# An antibody interface with arsenate reductase ArsC

A tryptophan on a helix is the landmark of this site on arsenate reductase ArsC from Hyphomicrobiales. The site also includes hydrophobic strand residues, an acidic loop and the amino terminus. Our binder is an antibody Fv, and all structures and binding outcomes here are computer predictions rather than measurements.

Target sequence: MSDQIYNVLFLCTGNSARSILAEAILNRLGAGRFKGYSAGSHPKGVVHPFALELLKNLNYDTSFARSKSWEEFAVPGAPEMDFVFTVCDDAAN

Starting Fv: VH: EVQLQQSGPVLVKPGASVKISCKASGYIFIFFSMHWVRQSNGKSLEWIGRINPADGDTSYKHNFKDKASLTVDKSSSTAYMELHSLTSEDSAVYYCARTPLDYWGQGTTLTVSS VL: QAVVTQESALTTSPGETVTLTCRSSTGDPADLYSANWVQEKPDHLFTGLIAGTDIQFPGVPARFSGSLIGDKAALTITGAQTEDEAIYFCALRQEYAWVFGGGTKLTVL

Here is the predicted structure of the unmutated complex.
């Protein structure tokens, strides 16, 4: 496998549901080629319980799941992104 | 829409320095590194280096470490490449392109002539 | 440093399927997992088509696809159009650096 990984950021308002699911799915299905991240413009601070339950029912390890500000990806040492996708998370409003 | 707008063509004498600009719009500038590439004789492409706008971290191809200096101005979303000690062999078209090479600037023609 | 090899020129006709290839001198298939395809049209117009061997960039026409075929990365144009006449570069990413092939000039007659 190449040691070159594409970094993908899923950006949403709350970073509590849809973007967390996208991060998890990409990190499983894209392992070896992609590293997924997620963030919010106005993070809720908690991951929605439904998102956590869905991930557990699909046998994902949920220890990664954290609602966080996109500003964590704007500091020195943060991973450089190759793709940024905006995913609306109206339910987290 | 993503746009990378480069500064205009430059004609200089050997030994000069020039600074080429690349103004980015339509995306969050600090999330993506900016790459610089040159095209010589209208054919071959050669990677020069990249800069991470978030912290100014740079990487250069070995043969460009003393030739090129990359900087950014985050407030204007503009990347710069300064080329030093120019010779006629540096005559080429120079491009900025963001990671992972999806969007490119229109190119800046540099002519170094005695 | 790897050398990236591409066909120098190919000719096709409108409506035909054409495949361009890209090979790394190391022979390691892993080098090709980062293969990008970039199109150069007249007057220095560069546009990214494919990243990561097979990921189509948004807005790129559906007729452009990327794949691995044996020890090569491939760009396939399914149903070539006259506006696809261009030079196509393969680029491999090695850490922060890009290594470009010599480009394939595609003629559509």
């Amino acid at each position: 496998m190449s040691d070159q990984i594409y970094n993908v950021l899923f950006l949403c308002t709350g970073n509590s549901a849809r973007s967390i699911l996208a991060e998890a799915i990409l990190n499983r299905l894209g392992a070896g080629r992609f590293k997924g991240y997620s963030a919010g413009s106005h993070p809720k601070g908690v991951v929605h319980p439904f998102a956590l339950e869905l991930l557990k029912n699909l046998n994902y390890d949920t220890s990664f799941a954290r609602s966080k500000s996109w500003e964590e990806f704007a500091v020195p040492g943060a991973p450089e992104m190759d793709f940024v996708f905006t995913v609306c998370d109206d339910a987290a409003n | 829409e993503v746009q990378l707008q480069q500064s205009g063509p430059v004609l200089v004498k050997p030994g000069a320095s020039v600074k080429i600009s690349c103004k980015a719009s339509g995306y969050i500038f600090i999330f993506f590194s900016m790459h610089w590439v040159r095209q010589s004789n209208g054919k071959s492409l050669e990677w020069i280096g990249r800069i991470n706008p978030a912290d100014g971290d740079t990487s250069y191809k070995h043969n460009f470490k003393d030739k090129a200096s990359l900087t950014v101005d985050k407030s204007s979303s503009t990347a710069y490449m300064e080329l030093h000690s120019l010779t006629s062999e540096d005559s080429a078209v120079y491009y900025c392109a963001r990671t992972p090479l999806d969007y490119w600037g229109q190119g800046t023609t540099l002519t170094v002539s005695s | 440093q790897a050398v990236v090899t591409q066909e120098s020129a190919l000719t096709t006709s409108p409506g035909e399927t054409v495949t361009l290839t890209c090979r790394s001198s190391t022979g390691d298939p892993a080098d090709l997992y980062s293969a990008n395809w970039v199109q150069e049209k007249p007057d220095h117009l560069f546009t990214g088509l494919i990243a990561g061997t097979d990921i189509q960039f948004p807005g790129v026409p559906a007729r452009f696809s990327g794949s691995l075929i044996g020890d090569k990365a491939a760009l396939t144009i399914t149903g070539a159009q006259t506006e696809d006449e261009a030079i196509y570069f393969c680029a491999l990413r090695q850490e922060y650096a890009w290594v470009f092939g010599g480009g394939t000039k595609l003629t559509v007659l």

Numbering runs sequentially along each chain. Binder residues carry the label VH or VL, and unlabelled residues belong to the target. Each design is compared with the parent sequence, meaning the best one so far.

## CDR-L2 and the aromatic patches

What happens with VL Gly52→Val + VL Arg93→Gly, in CDR-L2 and CDR-L3?

Result: The modelled interaction gets weaker, and the parent sequence stays. In the parent, the VL Gly52 backbone hydrogen-bonds to Tyr6 and Arg33, while VL Arg93 lies against Gln4 and Tyr6 and forms a salt bridge with Asp82. The variant has no reliable placement, so crowding by valine and loss of the charge pair are both only possibilities.

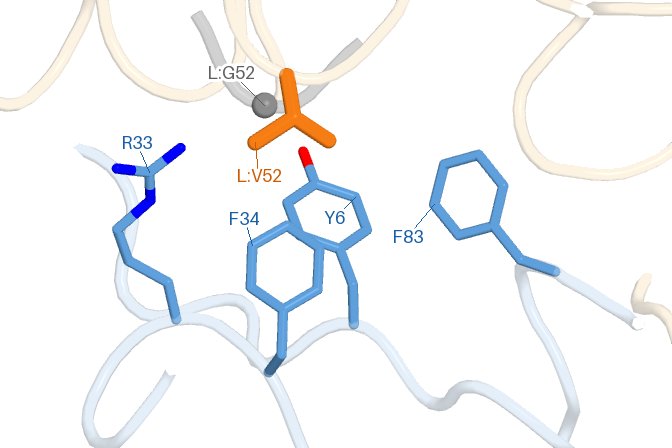
VL Gly52→Val near Tyr6, Arg33, Phe34 and Phe83, with the old residue gray, the new side chain orange and target residues blue. These views use one predicted model apiece and draw its polar contacts as dashes; a bond that most other predictions lack is treated as absent in the text.

How does VH Phe31→Ser + VL Gly52→Tyr + VL Ile55→Phe + VL Gln94→Ser fare?

Result: This set weakens the modelled interaction and is dropped. VH Phe31, in CDR-H1, normally nestles against Leu9, Trp70 and Phe73; VL Ile55 meets Phe34 and Phe83; VL Gln94 grazes Gln4. The new arrangement is uncertain. Serine offers little to a hydrophobic patch, and two added rings may crowd CDR-L2, but no single cause is isolated.

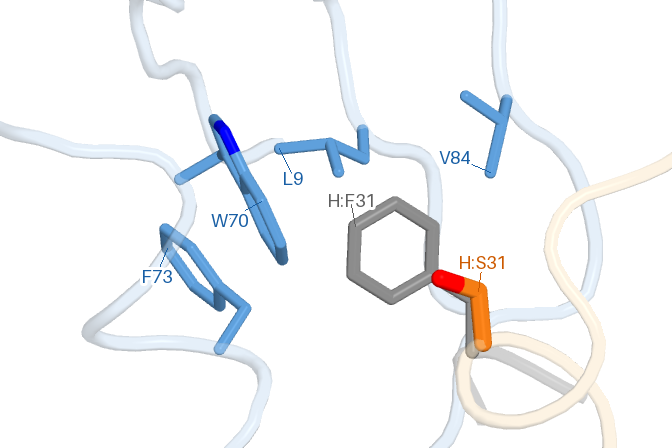
VH Phe31→Ser, overlaid on the parent's pose, with Leu9, Trp70, Phe73 and Val84.

## CDR-H2 and the acidic loop

What would you expect from VH Asp55→Arg + VH Thr99→Ser + VL Asn36→Tyr + VL Tyr96→Arg?

Result: The modelled interaction is weaker, so none is kept. VH Asp55 rests on Pro76 in the parent. The others make only glancing contact: VH Thr99 with Met81 and Asp82, VL Asn36 with Tyr6, and VL Tyr96 with Glu80. Arginines might seem suited to an acidic loop, but without a dependable structure the contacts cannot explain the outcome.

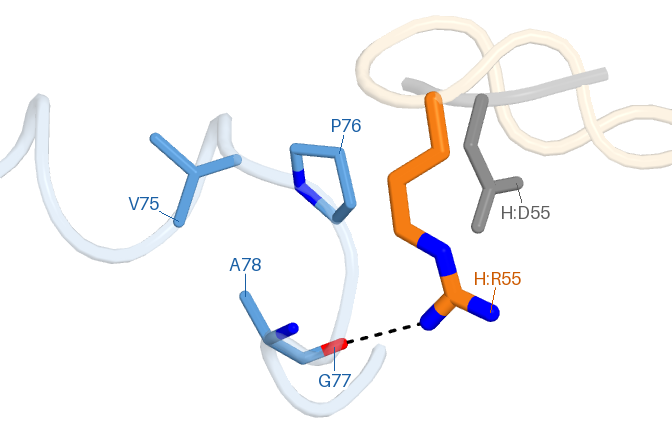
VH Asp55→Arg beside Val75, Pro76, Gly77 and Ala78.

What does VH Arg50→Leu, in CDR-H2, do alone?

Result: It weakens the modelled interaction, and arginine stays. VH Arg50 forms a salt bridge with Glu80, which a shorter, uncharged leucine cannot reproduce. Although the variant cannot be placed with confidence, leaving that carboxylate without its partner is the likely cost.

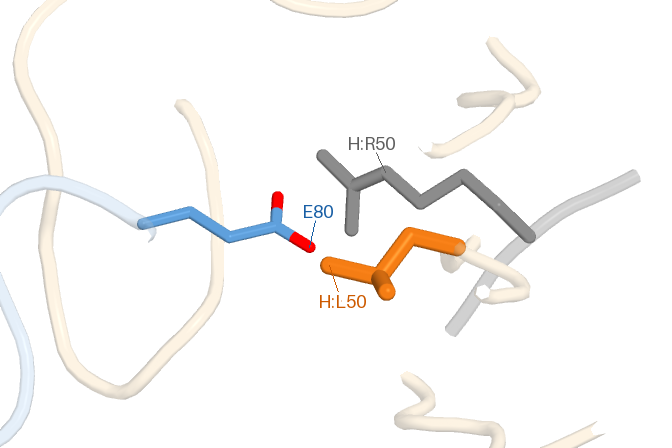
VH Arg50→Leu with the target's Glu80.

## CDR-L2 and the VH loops

And VL Gly52→Tyr by itself?

Result: Again the modelled interaction weakens, and the parent stands. No trustworthy pose emerges. Glycine brings its backbone close enough to bond with Tyr6 and Arg33, so there may be little room for a side chain, a reading that also fits both earlier designs altering this position.

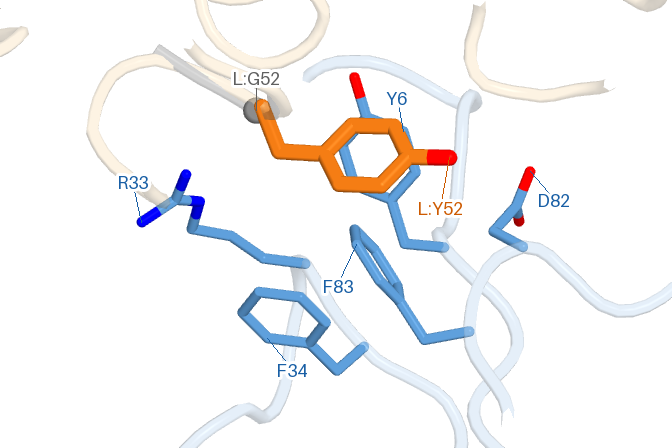
VL Gly52→Tyr, overlaid on the parent's pose, among Tyr6, Arg33, Phe34, Asp82 and Phe83.

Where does VH Phe31→Asp + VL Asp54→Phe take us?

Result: To a weaker modelled interaction, so both are discarded. The first replacement would put a charge against Leu9, Trp70 and Phe73, and the second removes the CDR-L2 carboxylate that pairs with Arg33. Either mismatch could account for the decline, though the new geometry is unresolved.

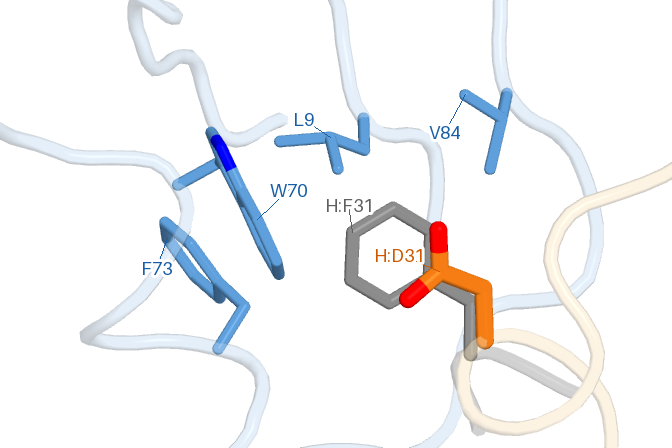
VH Phe31→Asp, overlaid on the parent's pose, facing Leu9, Trp70, Phe73 and Val84.

What about VH Thr99→Phe, in CDR-H3?

Result: The modelled interaction loses strength, and threonine is retained. VH Thr99 only brushes Met81 and Asp82, but light contact need not mean spare room. A phenyl ring may crowd the acidic loop or reshape CDR-H3; the predicted placement is too uncertain to say which.

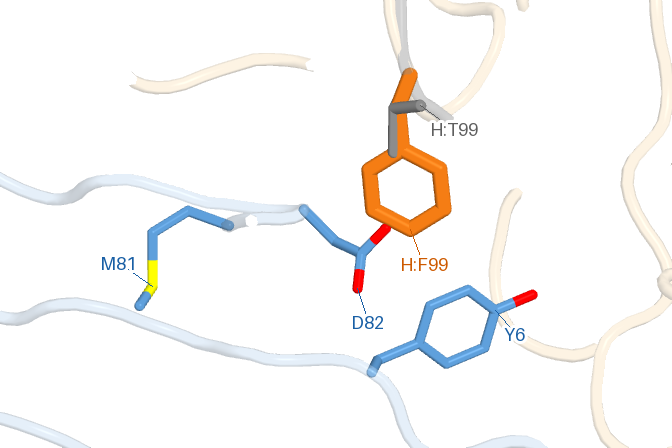
VH Thr99→Phe, overlaid on the parent's pose, near Tyr6, Met81 and Asp82.

How does the interface respond to VH Arg50→Tyr + VL Asp54→His?

Result: Its modelled interaction gets weaker, leaving the parent unchanged. The original residues form salt bridges with Glu80 and Arg33, respectively. Tyrosine and histidine can hydrogen-bond, but neither supplies the charge it replaces. Polarity alone is probably insufficient, although no credible pose shows their contacts.

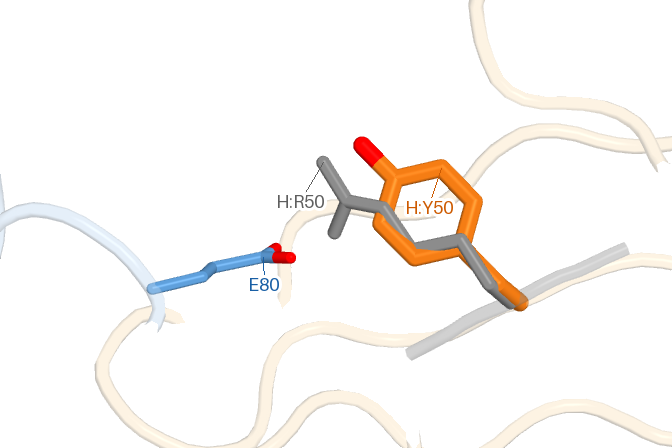
VH Arg50→Tyr beside the target's Glu80.

What follows from VH Pro100→Phe + VL Asp54→Trp?

Result: A weaker modelled interaction follows, and neither is adopted. VH Pro100 sits against Asp82 and constrains the CDR-H3 backbone. This design gives up that constraint and the salt bridge to Arg33 while adding two bulky rings. Any of these might matter, and the complex has no well-defined arrangement.

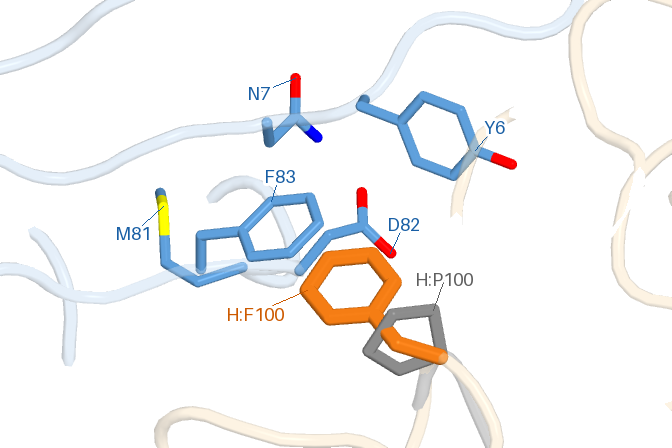
VH Pro100→Phe, overlaid on the parent's pose, with Tyr6, Asn7, Met81, Asp82 and Phe83.

## CDR-H1 and the target's amino terminus

What do you predict for VH Ser33→Gly + VL Glu95→Leu, in CDR-H1 and CDR-L3?

Result: The modelled interaction gets stronger, and this becomes the parent sequence. VH Ser33 had hydrogen-bonded to Glu80, and the VL Glu95 backbone to Gln4; their successors merely skim those partners. However, leucine removes a negative charge near Asp3, and VH Ala54 gains contact with Ala74. Relief of repulsion plausibly outweighs the lost bonds, though neither replacement is tested alone.

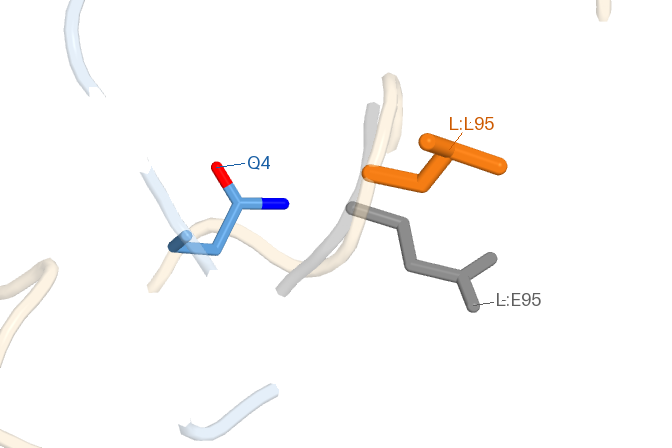
VL Glu95→Leu next to the target's Gln4.

From there, what does VH Ile30→Ala + VL Gln94→His do?

Result: It strengthens the modelled interaction, and both carry forward. VH Ala30 keeps the contact with Ala74, while VL His94 lightly touches Met1 as well as Gln4. Elsewhere, VH Ile28 comes to rest on Trp70, VH Ala54 leaves Ala74, and VH Asp55 loses a hydrogen bond to the Gly77 backbone. The smaller alanine may let CDR-H1 settle differently along the helix, but the credit belongs to the pair.

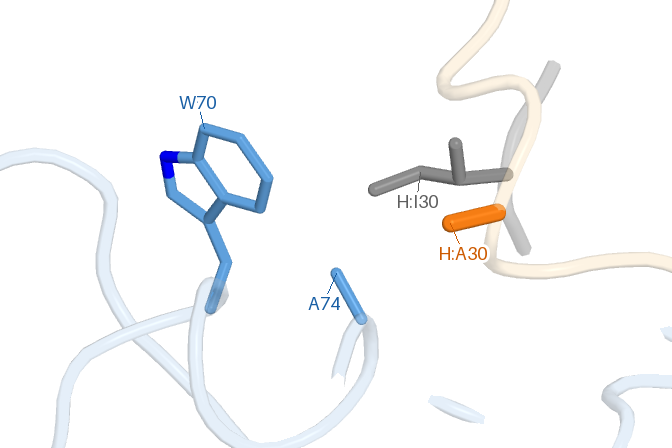
VH Ile30→Ala beside Trp70 and Ala74.

How about VH Asn52→Asp + VH Pro100→Arg + VL Asp31→Val + VL His94→Asn?

Result: The modelled interaction becomes much weaker, and the set is rejected. In the parent, VH Asn52 lies against Glu80 and VH Pro100 against Asp82, whereas VL Asp31 has no consistent contact and VL His94 only faint ones. Aspartate could repel Glu80, and arginine might not fit where proline does. With the variant's placement in doubt, these remain inferences.

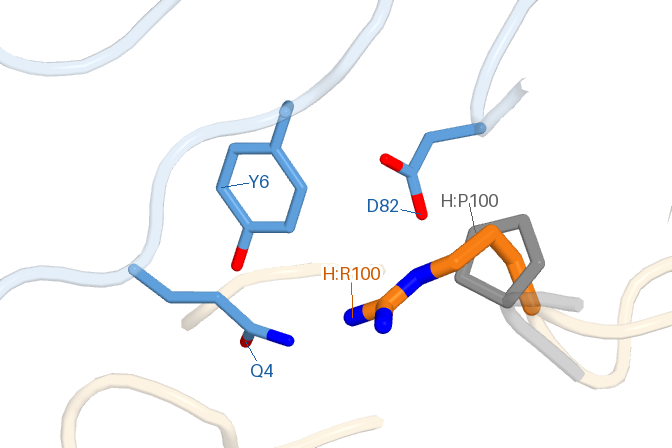
VH Pro100→Arg near Gln4, Tyr6 and Asp82.

What comes of VL Ser34→Asn, in CDR-L1?

Result: The modelled interaction grows stronger, and asparagine joins the parent sequence. Serine scarcely reached Gln4 and Tyr6, whereas asparagine hydrogen-bonds to Ser2 and Tyr6 and leans on Gln4. VL Tyr33 also gains contact with Met1, and the VL Leu95 backbone bonds to Gln4, although VL Gly52 loses its bond to Tyr6. This replacement earns the credit alone, probably because its longer amide reaches more polar partners.

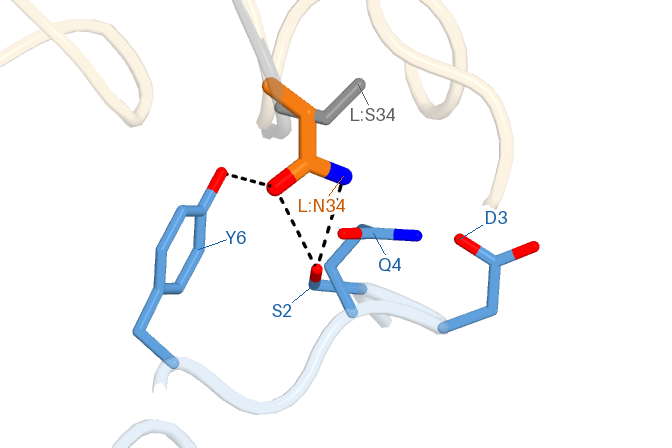
VL Ser34→Asn among Ser2, Asp3, Gln4 and Tyr6.

Back in CDR-H1, what is the effect of VH Ala30→Asp?

Result: It makes the modelled interaction weaker, so alanine remains. Both side chains touch Ala74, and VH Phe31 even gains packing against Met81, so the contacts do not explain the decline. One possibility is the cost of stripping water from a carboxylate beside a nonpolar residue.

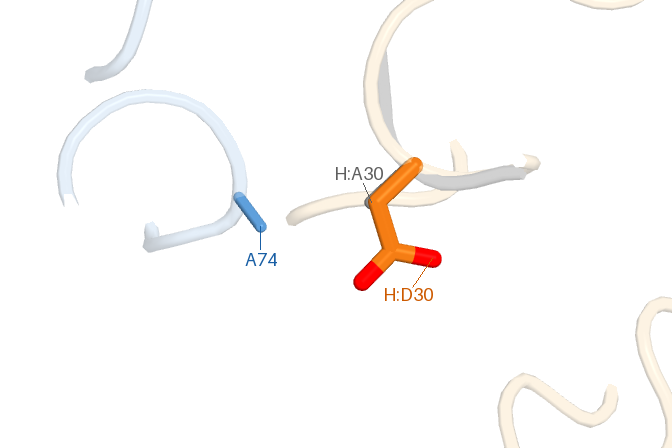
VH Ala30→Asp with the target's Ala74.

Which way does VH Ile28→Thr + VL Arg93→Thr go?

Result: The modelled interaction is far weaker, and the parent holds. VH Thr28 only grazes Trp70, and VL Thr93 has no lasting contact where arginine engaged Gln4 and Asp82. Hydrogen bonds from VL Asn34 to Ser2 and from VL Leu95 to Gln4 also vanish. New packing on Met81 and Asp82 and a restored bond from VL Gly52 to Tyr6 do not compensate. The lost salt bridge is the leading suspect.

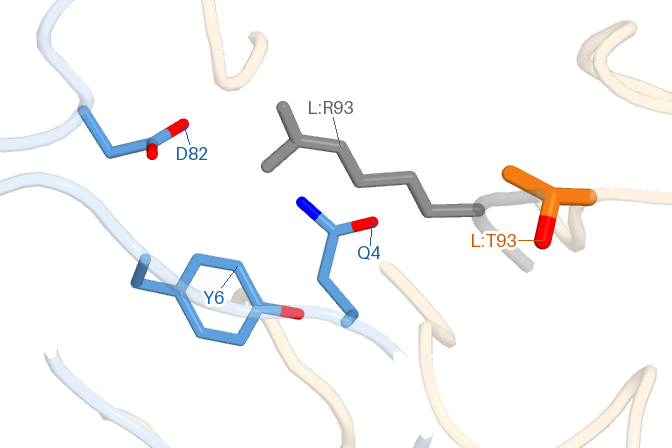
VL Arg93→Thr with Gln4, Tyr6 and Asp82.

What happens with VH Ile28→Thr + VH Asp55→Ser + VL Tyr33→Met + VL Ala97→Ser?

Result: The modelled interaction gets stronger, and all four are kept. VH Thr28 and VH Ser55 preserve the packing on Trp70 and Pro76, and VH Ala54 gains Val75. VL Met33 trades tyrosine's contacts with Met1 and Ser2 for fleeting ones with Ser2 and Arg33, while VL position 97 remains uninvolved. Removing a negative charge near the acidic loop may help, but the contacts give no clear cause. Since VH Thr28 is tolerated here, the previous decline more likely came from replacing VL Arg93.

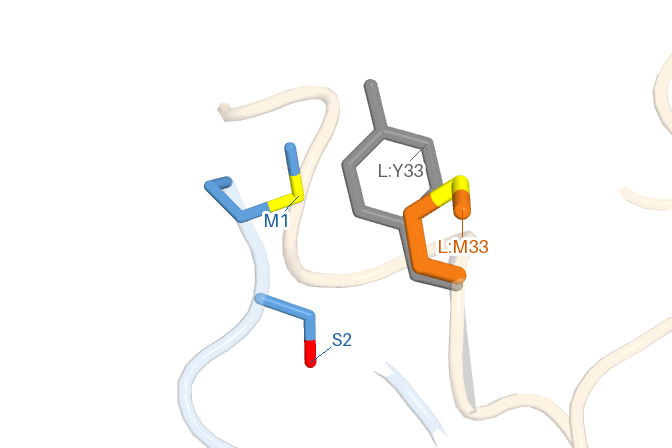
VL Tyr33→Met near Met1 and Ser2.

## The whole interface

This last design is the best overall, with a much stronger modelled interaction than the start and a confidently predicted interface. It carries VH Ile28→Thr + VH Ile30→Ala + VH Ser33→Gly + VH Asp55→Ser + VL Tyr33→Met + VL Ser34→Asn + VL Gln94→His + VL Glu95→Leu + VL Ala97→Ser.

Final Fv: VH: EVQLQQSGPVLVKPGASVKISCKASGYTFAFFGMHWVRQSNGKSLEWIGRINPASGDTSYKHNFKDKASLTVDKSSSTAYMELHSLTSEDSAVYYCARTPLDYWGQGTTLTVSS VL: QAVVTQESALTTSPGETVTLTCRSSTGDPADLMNANWVQEKPDHLFTGLIAGTDIQFPGVPARFSGSLIGDKAALTITGAQTEDEAIYFCALRHLYSWVFGGGTKLTVL

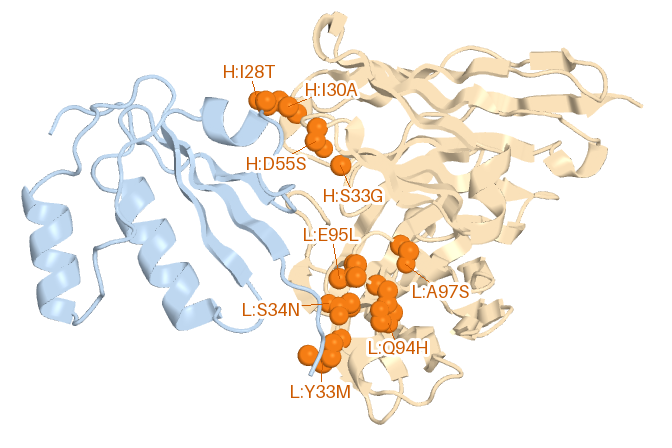
The final complex, with the target pale blue, the binder pale orange and side chains that differ from the start as orange spheres.

So what does this target want? The predictions favor complementary charges: VH Arg50 for Glu80, VL Arg93 for Asp82 and VL Asp54 for Arg33, though only the first is tested alone. They favor hydrophobic cover, with VH Phe31 on Leu9, Trp70 and Phe73, VH Phe32 on Met81 and Val84, and VL Ile55 and VL Phe57 around Phe83. At the amino terminus, they favor an amide at VL 34 that reaches Ser2 and Tyr6.

Where the chains approach closely, the predictions prefer compact residues: VL Gly52, VH Ala30, VH Thr99 and probably VH Pro100. They argue against bulky rings at VL 52 or in these CDR-H3 positions, against giving up the salt bridges, and against negative charge facing the Trp70 helix or, more tentatively, Asp3 and Glu80.